Mutating an antibody Fv against a YafQ family toxin

The starting design is an antibody Fv that sits mainly across the helices of a bacterial YafQ family toxin, from a type II toxin-antitoxin system.

Target: MFEVKYTTRFKKDYKLLKKRGCDMNKLLDVIDVLREGRELPPQYKDHPLRGDYEGHRDCHIEPDWILIYYKNENTLVLSLTRTGTHSDVF

Starting design: VH: EVQLQQSGGELAKPGASVKMSCKSSGYSFEFYFMHWAKQAAGAGLEWIGYILMFVDIIAYNAAFKGKATLAADKSSSTAYMAAAALTSEDSAVYYCARHDLLSDSYWGQGTTLTVSS VL: DVLMTQAPLTLPVSLGDQASISCRSSQALKQVLGGYRLEWYLQKPGQSPALLIYKASKRASGVPDRFSGSGSGTDFTLKISRVEAEDLGVYYCFQSYYTPNTFGGGTKLEIK

In silico complex, binder last:
């Protein structure tokens, strides 16, 4: 099971999405799957990122709701970097 | 193994306030809900509210808004529940319960509050 | 608020019997990845509640396989295939999908 860490910006992103009325159960469920080291089902479109988020992954909680995260398989650390719409996080 | 240790029993007079604590020990994990529940003698469990620890988001049962105040100190892994303007109807056992995301759940031993008549 | 209605309120059994406890929500719980945010707890006499089932159907660590949970939407069931003396107590369902979170009223499992 992965140790979960988060950025200060992820904390702010979470609060913003909660205030917007997003169903945070969906985000927490994805984090729980990732924390367990399981692969996400294909509908989450989990994929690697390049550029500013090199080494990170993107998955879709919903079509316009993404989670940007990083996994270190050697240290068993899951880092939650950002979450929100594409325009929120890019 | 996660363990929750609650503060000791309380005796209070009507109109007073009380603050009880719930300390989490064992496995370190920030993504959890700390729930509080009330159980009056011979009654079922009644949900008071939670605090989501990593973001300090608090939710209350409307019946306990104004009665209960939830707080946390993450540096000591301790959650608090305060209750104000006590009446005999507040006499109960109060539980804390740690809920790690959508799976694991751990309960404290309960704190008995007795409000004299 | 989402009401969780348990039935029966009291369930008398003989040791070795099968037991079945129902929990109905006033509003459908939505399925998340891997299940529903619905749990079953057992509170034995003089003890704190302890988790039996989470996500409606998954047994908590150390829970015997004679306990099983099922259901969807508004209707959830806890079954005990062969009741043992250590299973006696009050069973609560709990939903945590909607805020406020809510407990069912409890079902007392007792001898006879």
């Amino acid at each position: 099971m992965f140790e979960v860490k988060y950025t200060t910006r992820f904390k702010k992103d979470y609060k913003l999405l909660k205030k917007r009325g997003c169903d945070m159960n969906k985000l927490l469920d994805v984090i729980d799957v990732l924390r367990e080291g399981r692969e996400l089902p294909p509908q989450y479109k989990d994929h690697p990122l390049r550029g500013d988020y090199e080494g990170h992954r993107d998955c879709h909680i919903e079509p316009d709701w993404i989670l940007i995260y990083y996994k270190n398989e050697n240290t068993l650390v899951l880092s939650l970097t950002r979450t929100g719409t594409h325009s929120d996080v890019f | 193994e996660v363990q929750l240790q609650q503060s000791g029993g309380e005796l209070a007079k009507p109109g007073a306030s009380v603050k009880m604590s719930c300390k989490s020990s064992g496995y370190s994990f920030e993504f959890y809900f700390m729930h509080w529940a009330k159980q009056a003698a011979g009654a079922g469990l009644e949900w008071i509210g939670y605090i989501l620890m990593f973001v300090d988001i608090i939710a209350y049962n409307a019946a306990f808004k104004g009665k209960a105040t939830l707080a946390a100190d993450k540096s000591s892994s301790t959650a608090y529940m305060a209750a104000a303007a006590l009446t005999s109807e507040d006499s109960a056992v109060y539980y804390c319960a740690r809920h790690d995301l959508l799976s694991d759940s751990y309960w404290g031993q309960g704190t008995t509050l007795t409000v004299s008549s | 608020d989402v009401l969780m209605t348990q039935a029966p309120l009291t369930l008398p059994v003989s040791l070795g019997d099968q037991a079945s406890i129902s929990c109905r929500s006033s509003q459908a719980l939505k399925q998340v990845l891997g299940g529903y945010r619905l749990e079953w707890y057992l509170q034995k006499p003089g003890q704190s509640p302890a988790l039996l089932i989470y996500k409606a159907s998954k047994r908590a660590s150390g829970v015997p396989d004679r306990f099983s949970g099922s259901g969807s939407g508004t209707d959830f069931t806890l079954k005990i295939s062969r009741v043992e003396a250590e299973d006696l107590g009050v069973y609560y369902c709990f939903q945590s999908y909607y805020t406020p979170n809510t407990f069912g009223g409890g079902t007392k499992l007792e001898i006879k």

Numbering is sequential along each chain. Binder residues are marked heavy or light; unmarked residues are the target's. Heavy CDR1 and CDR2 cover a hydrophobic patch around Tyr6, Phe10 and Tyr14, while heavy CDR3 and the light chain meet acidic Asp29 and Asp32. All structures and outcomes here are computed, not measured.

1. Problem: The first mutant has aspartate in place of heavy Glu30 (hydrogen-bonded to Tyr6), serine in place of light Val32 (against Asp29), alanine in place of light Gly35 (no stable contact) and leucine in place of light Tyr97 (bonded to Asp23 and Asn25). What happens to engagement? Solution: It probably strengthens, making this the current lead. Light Ser32 hydrogen-bonds to Asp29, light Arg37 gains a salt bridge there, and heavy Asp30 adds packing against Tyr6. These gains may outweigh the lost bond to Asp23.

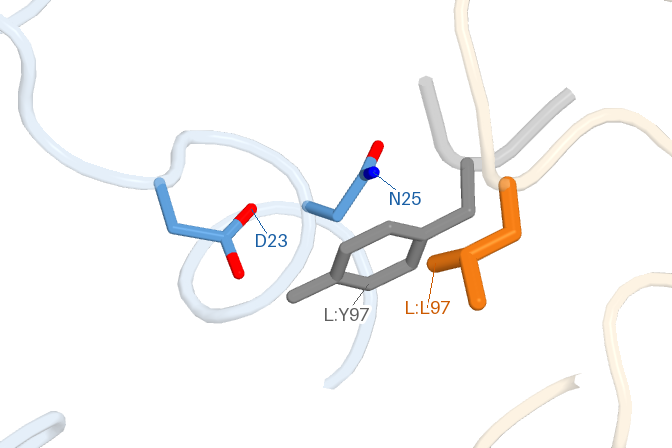
Leucine in place of light Tyr97 near Asp23 and Asn25, with the old side chain gray, the new orange and target residues blue. The close-ups each come from a single predicted structure, whose polar contacts are dashed; the description keeps to bonds found in a majority of the models.

2. Problem: Take asparagine in place of heavy Asp30 (bonded to Tyr6), phenylalanines in place of heavy Leu101 (grazing Leu28) and heavy Leu102 (against Asp29 and Asp32), and glycine in place of heavy Asp104 (no stable contact). This binds about as well as the current lead: true or false? Solution: False; predicted binding is worse. The rings reach Leu28, Ile31 and Arg35, perhaps too little to repay losing the Tyr6 bond and Asp29 packing.

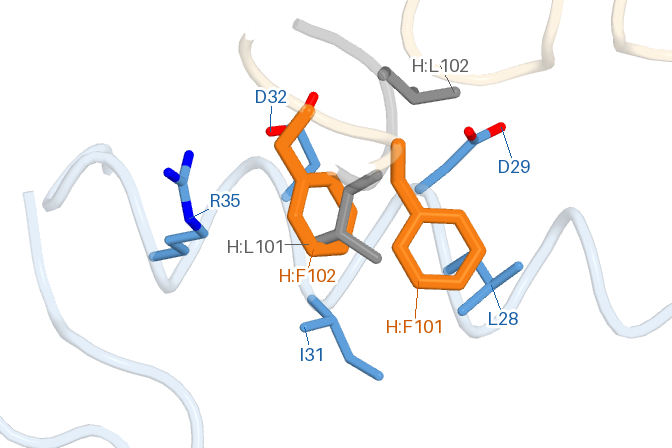
Phenylalanines in place of heavy Leu101 and heavy Leu102, with Leu28, Asp32 and Arg35.

3. Problem: What follows from aspartate in place of heavy Phe29 (grazing Val4), glutamate in place of heavy Asp30 (bonded to Tyr6), alanine in place of heavy Val55 (against Lys11, Tyr14 and Lys15) and tyrosine in place of light Arg37 (bonded to Asn25, salt-bridged to Asp29)? Solution: A predicted reduction in binding. The pose shifts, the alanine reaches only Lys15, and the tyrosine offers hydrogen bonds without charge. Lost packing and charge pairing are plausible causes.

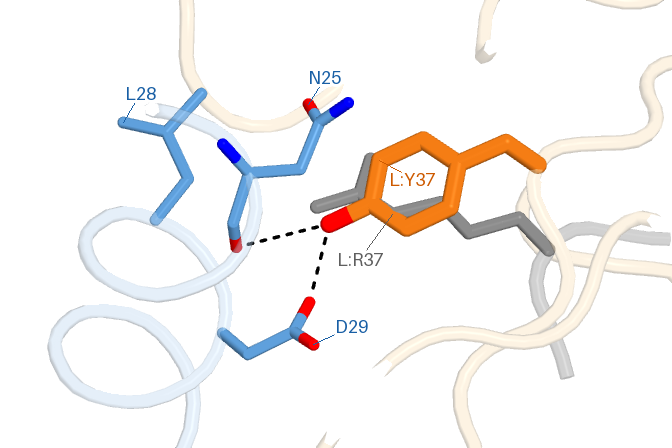
Tyrosine in place of light Arg37, with Asn25 and Asp29.

4. Problem: Is binding affected by glycine in place of heavy Ser103 (bonded to Arg35), asparagine in place of light Arg37 (holding Asn25 and Asp29) and arginine in place of light Lys55 (salt-bridged to Asp32 and Glu36)? Solution: It seems so: modelled binding weakens greatly. Light Arg55 keeps the bridges, so suspicion falls on the other two positions, which let go of the target.

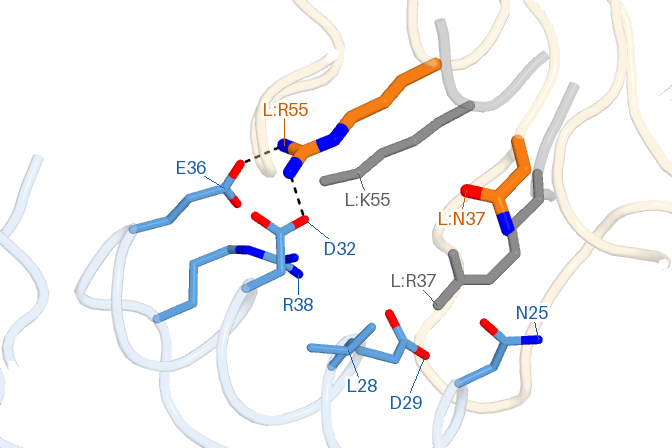
Arginine in place of light Lys55 and asparagine in place of light Arg37, with Asp29, Asp32 and Glu36.

5. Problem: Predict engagement with arginine in place of heavy Asp100 (grazing Arg35), asparagine in place of heavy Leu101 (grazing Leu28), valine in place of heavy Leu102 (against Asp29 and Asp32) and phenylalanine in place of light Leu33 (nestled among Asp29, Val30, Val33, Pro41 and Tyr44). Solution: Probably much weaker. The pose moves, and of the new residues only the arginine engages, meeting Leu28 and Asp32. Phenylalanine may be too bulky for the leucine's niche.

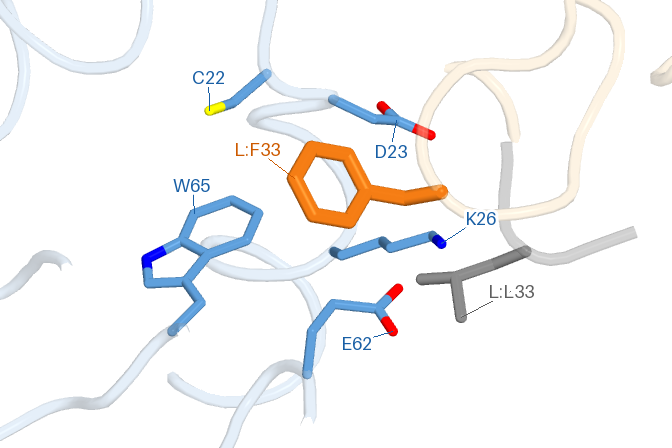
Phenylalanine in place of light Leu33, with Cys22, Lys26 and Trp65, the old binder overlaid on the new pose.

6. Problem: Take leucine in place of heavy Phe33 (against Leu28), tyrosine in place of heavy Phe54 (against Tyr6, Phe10 and Tyr14), threonine in place of heavy Leu102 (against Asp29 and Asp32) and valine in place of light Leu33 (in its niche). Binding stays about equal: true or false? Solution: False; it is predicted to be far worse. The threonine bonds to Arg35, but heavy Leu33 loses Leu28, heavy Tyr54 leaves Phe10 and Tyr14, and light Val33 misses Val30. Even conservative mutations apparently loosen the hydrophobic fit.

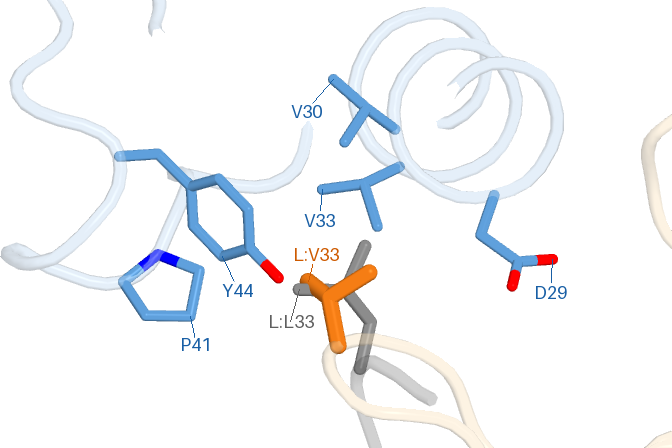
Valine in place of light Leu33, with Val30, Val33 and Tyr44.

7. Problem: What comes of glycine in place of heavy Asp30 (bonded to Tyr6), leucine in place of heavy Phe54 (on the aromatic patch), phenylalanine in place of heavy Leu101 (grazing Ile31) and threonine in place of heavy Ser103 (bonded to Arg35)? Solution: A large reduction in computed binding. The new ring meets Val4, Ile31 and Arg35, and the threonine keeps its bond. The likelier costs are the missing Tyr6 bond and heavy Leu54 losing Phe10 and Tyr14.

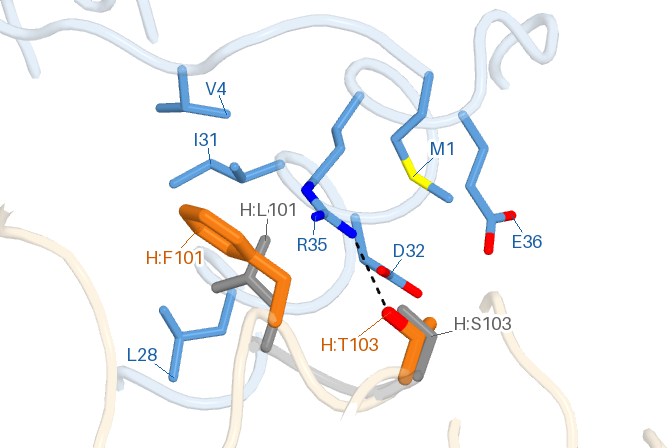
Phenylalanine in place of heavy Leu101 and threonine in place of heavy Ser103, with Val4, Ile31 and Arg35.

8. Problem: Does binding change with serine in place of heavy Asp100 (grazing Arg35) and arginines in place of heavy Leu101 (grazing Asp32), heavy Ser103 (bonded to Arg35) and light Leu33 (in its niche)? Solution: Apparently: predicted binding weakens. Heavy Arg101 salt-bridges to Asp29 and Asp32, but light Arg33 retains only Tyr44, and light Arg37 releases Asn25. The added charge pairs seem not to compensate.

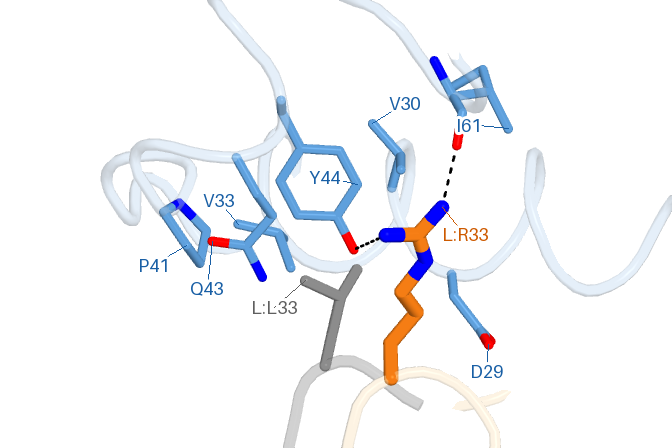
Arginine in place of light Leu33, with Val33, Pro41 and Tyr44.

9. Problem: Predict engagement with tyrosine in place of heavy Phe29 (grazing Val4), isoleucine in place of heavy Val55 (against Lys11, Tyr14 and Lys15), asparagine in place of heavy Asp104 (no stable contact) and tyrosine in place of light Lys55 (paired with Asp32 and Glu36). Solution: Probably weaker. Heavy Tyr29 gains Glu3 and the isoleucine keeps the same partners. Light Tyr55 trades salt bridges for a hydrogen bond to Asp32, the likeliest cost.

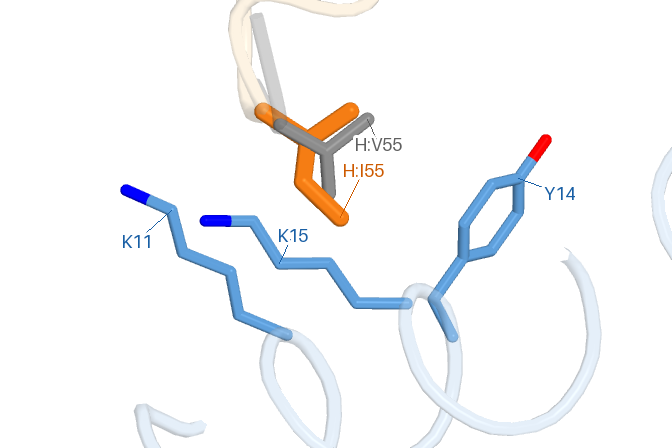
Isoleucine in place of heavy Val55, with Lys11, Tyr14 and Lys15.

10. Problem: Take asparagine in place of heavy Phe54 (on the aromatic patch), proline in place of heavy Leu102 (against Asp29 and Asp32), aspartate in place of light Ser32 (bonded to Asp29) and isoleucine in place of light Leu97 (against Asn25). This matches the current lead: true or false? Solution: False; expected binding is far worse. No reliable pose emerges, so lost aromatic packing, loop strain and repulsion from Asp29 remain guesses.

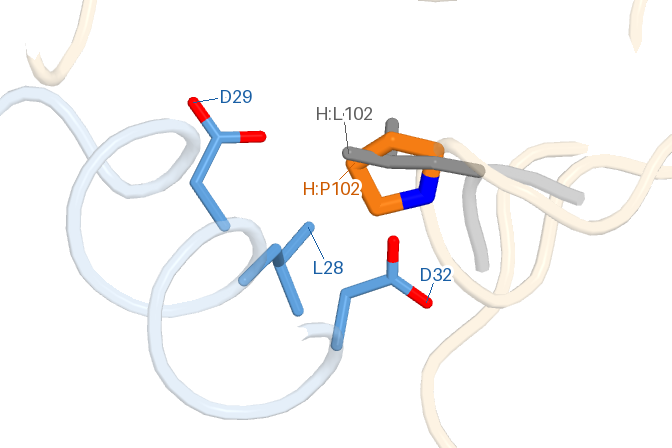
Proline in place of heavy Leu102, with Leu28, Asp29 and Asp32.

11. Problem: What results from leucine in place of heavy Phe31 (against Val4, Tyr6, Leu28, Ile31 and Leu80), alanine in place of heavy Leu52 (against Tyr14), asparagine in place of light Leu33 (in its niche) and arginine in place of light Lys55 (paired with Asp32 and Glu36)? Solution: A steep drop in predicted binding. The mutant cannot be placed with confidence; it may have given up too much hydrophobic surface.

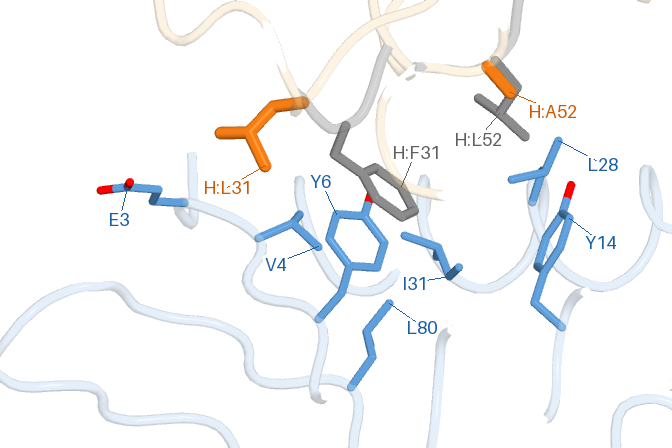
Leucine in place of heavy Phe31 and alanine in place of heavy Leu52, with Tyr6, Tyr14 and Leu80.

12. Problem: Is binding altered by tyrosine in place of heavy Val55 (against Tyr14), isoleucine in place of light Arg37 (paired with Asp29) and alanine in place of light Lys55 (paired with Asp32 and Glu36)? Solution: It seems so: modelled binding weakens sharply. The new contacts are uncertain, but removing both positive charges facing the acidic helix is a plausible cause.

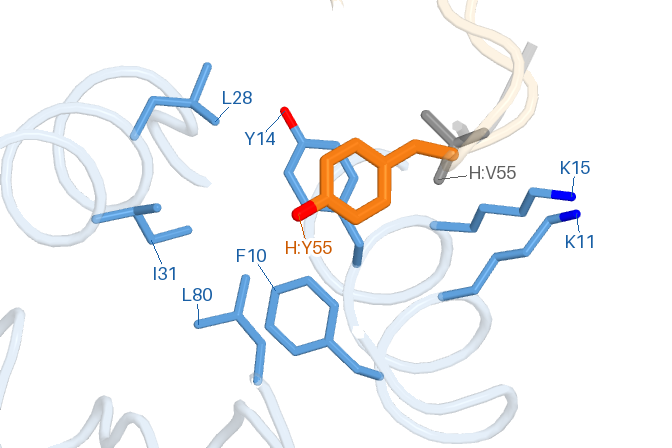
Tyrosine in place of heavy Val55, with Lys11, Tyr14 and Lys15, the mutant overlaid on the earlier pose.

13. Problem: Predict engagement with valine in place of heavy Leu52 (against Tyr14), arginine in place of heavy Leu102 (against Asp29 and Asp32) and threonine in place of light Leu33 (in its niche). Solution: Probably far weaker. Without a trustworthy pose, lost leucine packing is only a tentative explanation.

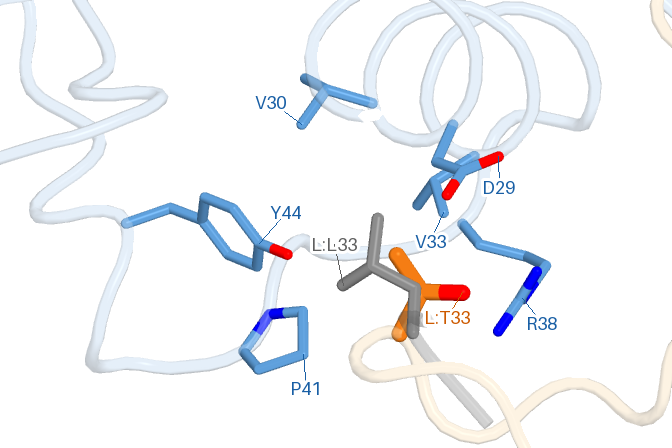
Threonine in place of light Leu33, with Val30, Val33 and Tyr44.

14. Problem: What is the outcome of serine in place of heavy Phe29 (grazing Val4) and glycines in place of heavy Asp56 and light Ala56 (neither in stable contact)? Solution: A predicted improvement in binding, and this mutant becomes the current lead. The serine still only brushes Val4, while heavy Leu101 settles against Ile31. The contacts do not clearly explain the gain.

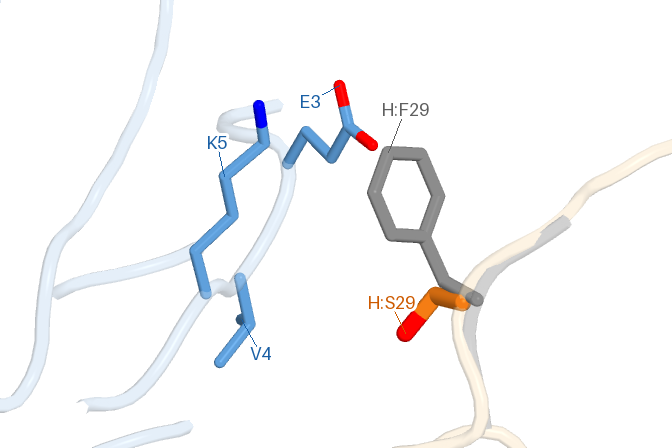
Serine in place of heavy Phe29, with Glu3, Val4 and Lys5.

15. Problem: Take valine in place of heavy Phe54 (on the aromatic patch), arginine in place of heavy Leu101 (against Ile31 and Asp32) and leucine in place of light Ser32 (bonded to Asp29). This about equals the current lead: true or false? Solution: False; predicted binding is far worse. The arginine pairs with Asp29 and Asp32, but the valine keeps only Tyr6, and heavy Phe31 loses Tyr6 and Leu80. Reduced aromatic packing probably dominates.

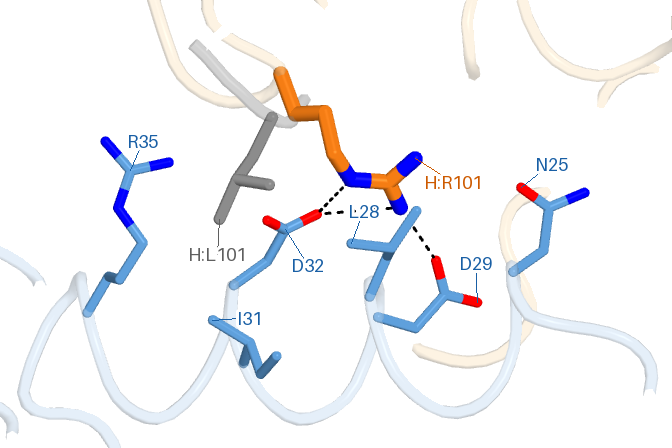
Arginine in place of heavy Leu101, with Leu28, Asp29 and Asp32.

The best design combines the mutations of mutants 1 and 14 and is predicted to bind far better than the start.

Final design: VH: EVQLQQSGGELAKPGASVKMSCKSSGYSSDFYFMHWAKQAAGAGLEWIGYILMFVGIIAYNAAFKGKATLAADKSSSTAYMAAAALTSEDSAVYYCARHDLLSDSYWGQGTTLTVSS VL: DVLMTQAPLTLPVSLGDQASISCRSSQALKQSLGAYRLEWYLQKPGQSPALLIYKGSKRASGVPDRFSGSGSGTDFTLKISRVEAEDLGVYYCFQSLYTPNTFGGGTKLEIK

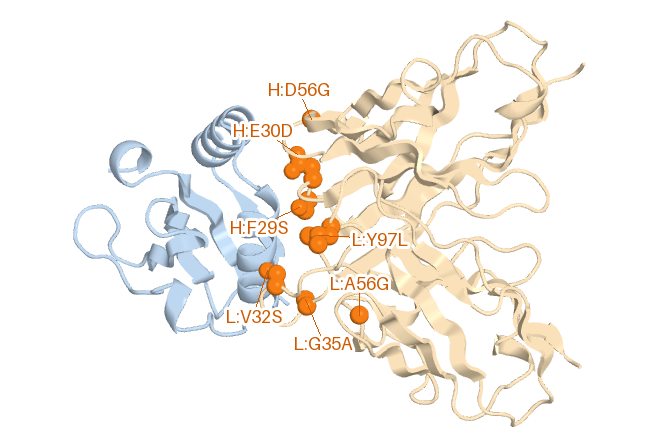
The final complex, target pale blue and binder pale orange, with side chains that differ from the start as orange spheres.

Every mutant changes several positions, so individual roles are inferred. The predictions favor phenylalanine at heavy 31 and heavy 54 on the hydrophobic patch, supported by heavy Phe33, heavy Leu52 and heavy Val55, with heavy Asp30 bonding to Tyr6. Along the acidic helix they favor positive light Arg37 and light Lys55, hydrogen-bonding light Ser32, and leucines at light 33, heavy 101 and heavy 102. They disfavor shrinking the aromatic anchors, resizing or polarizing light Leu33, neutralizing those positive charges, and trading hydrophobic packing for extra salt bridges.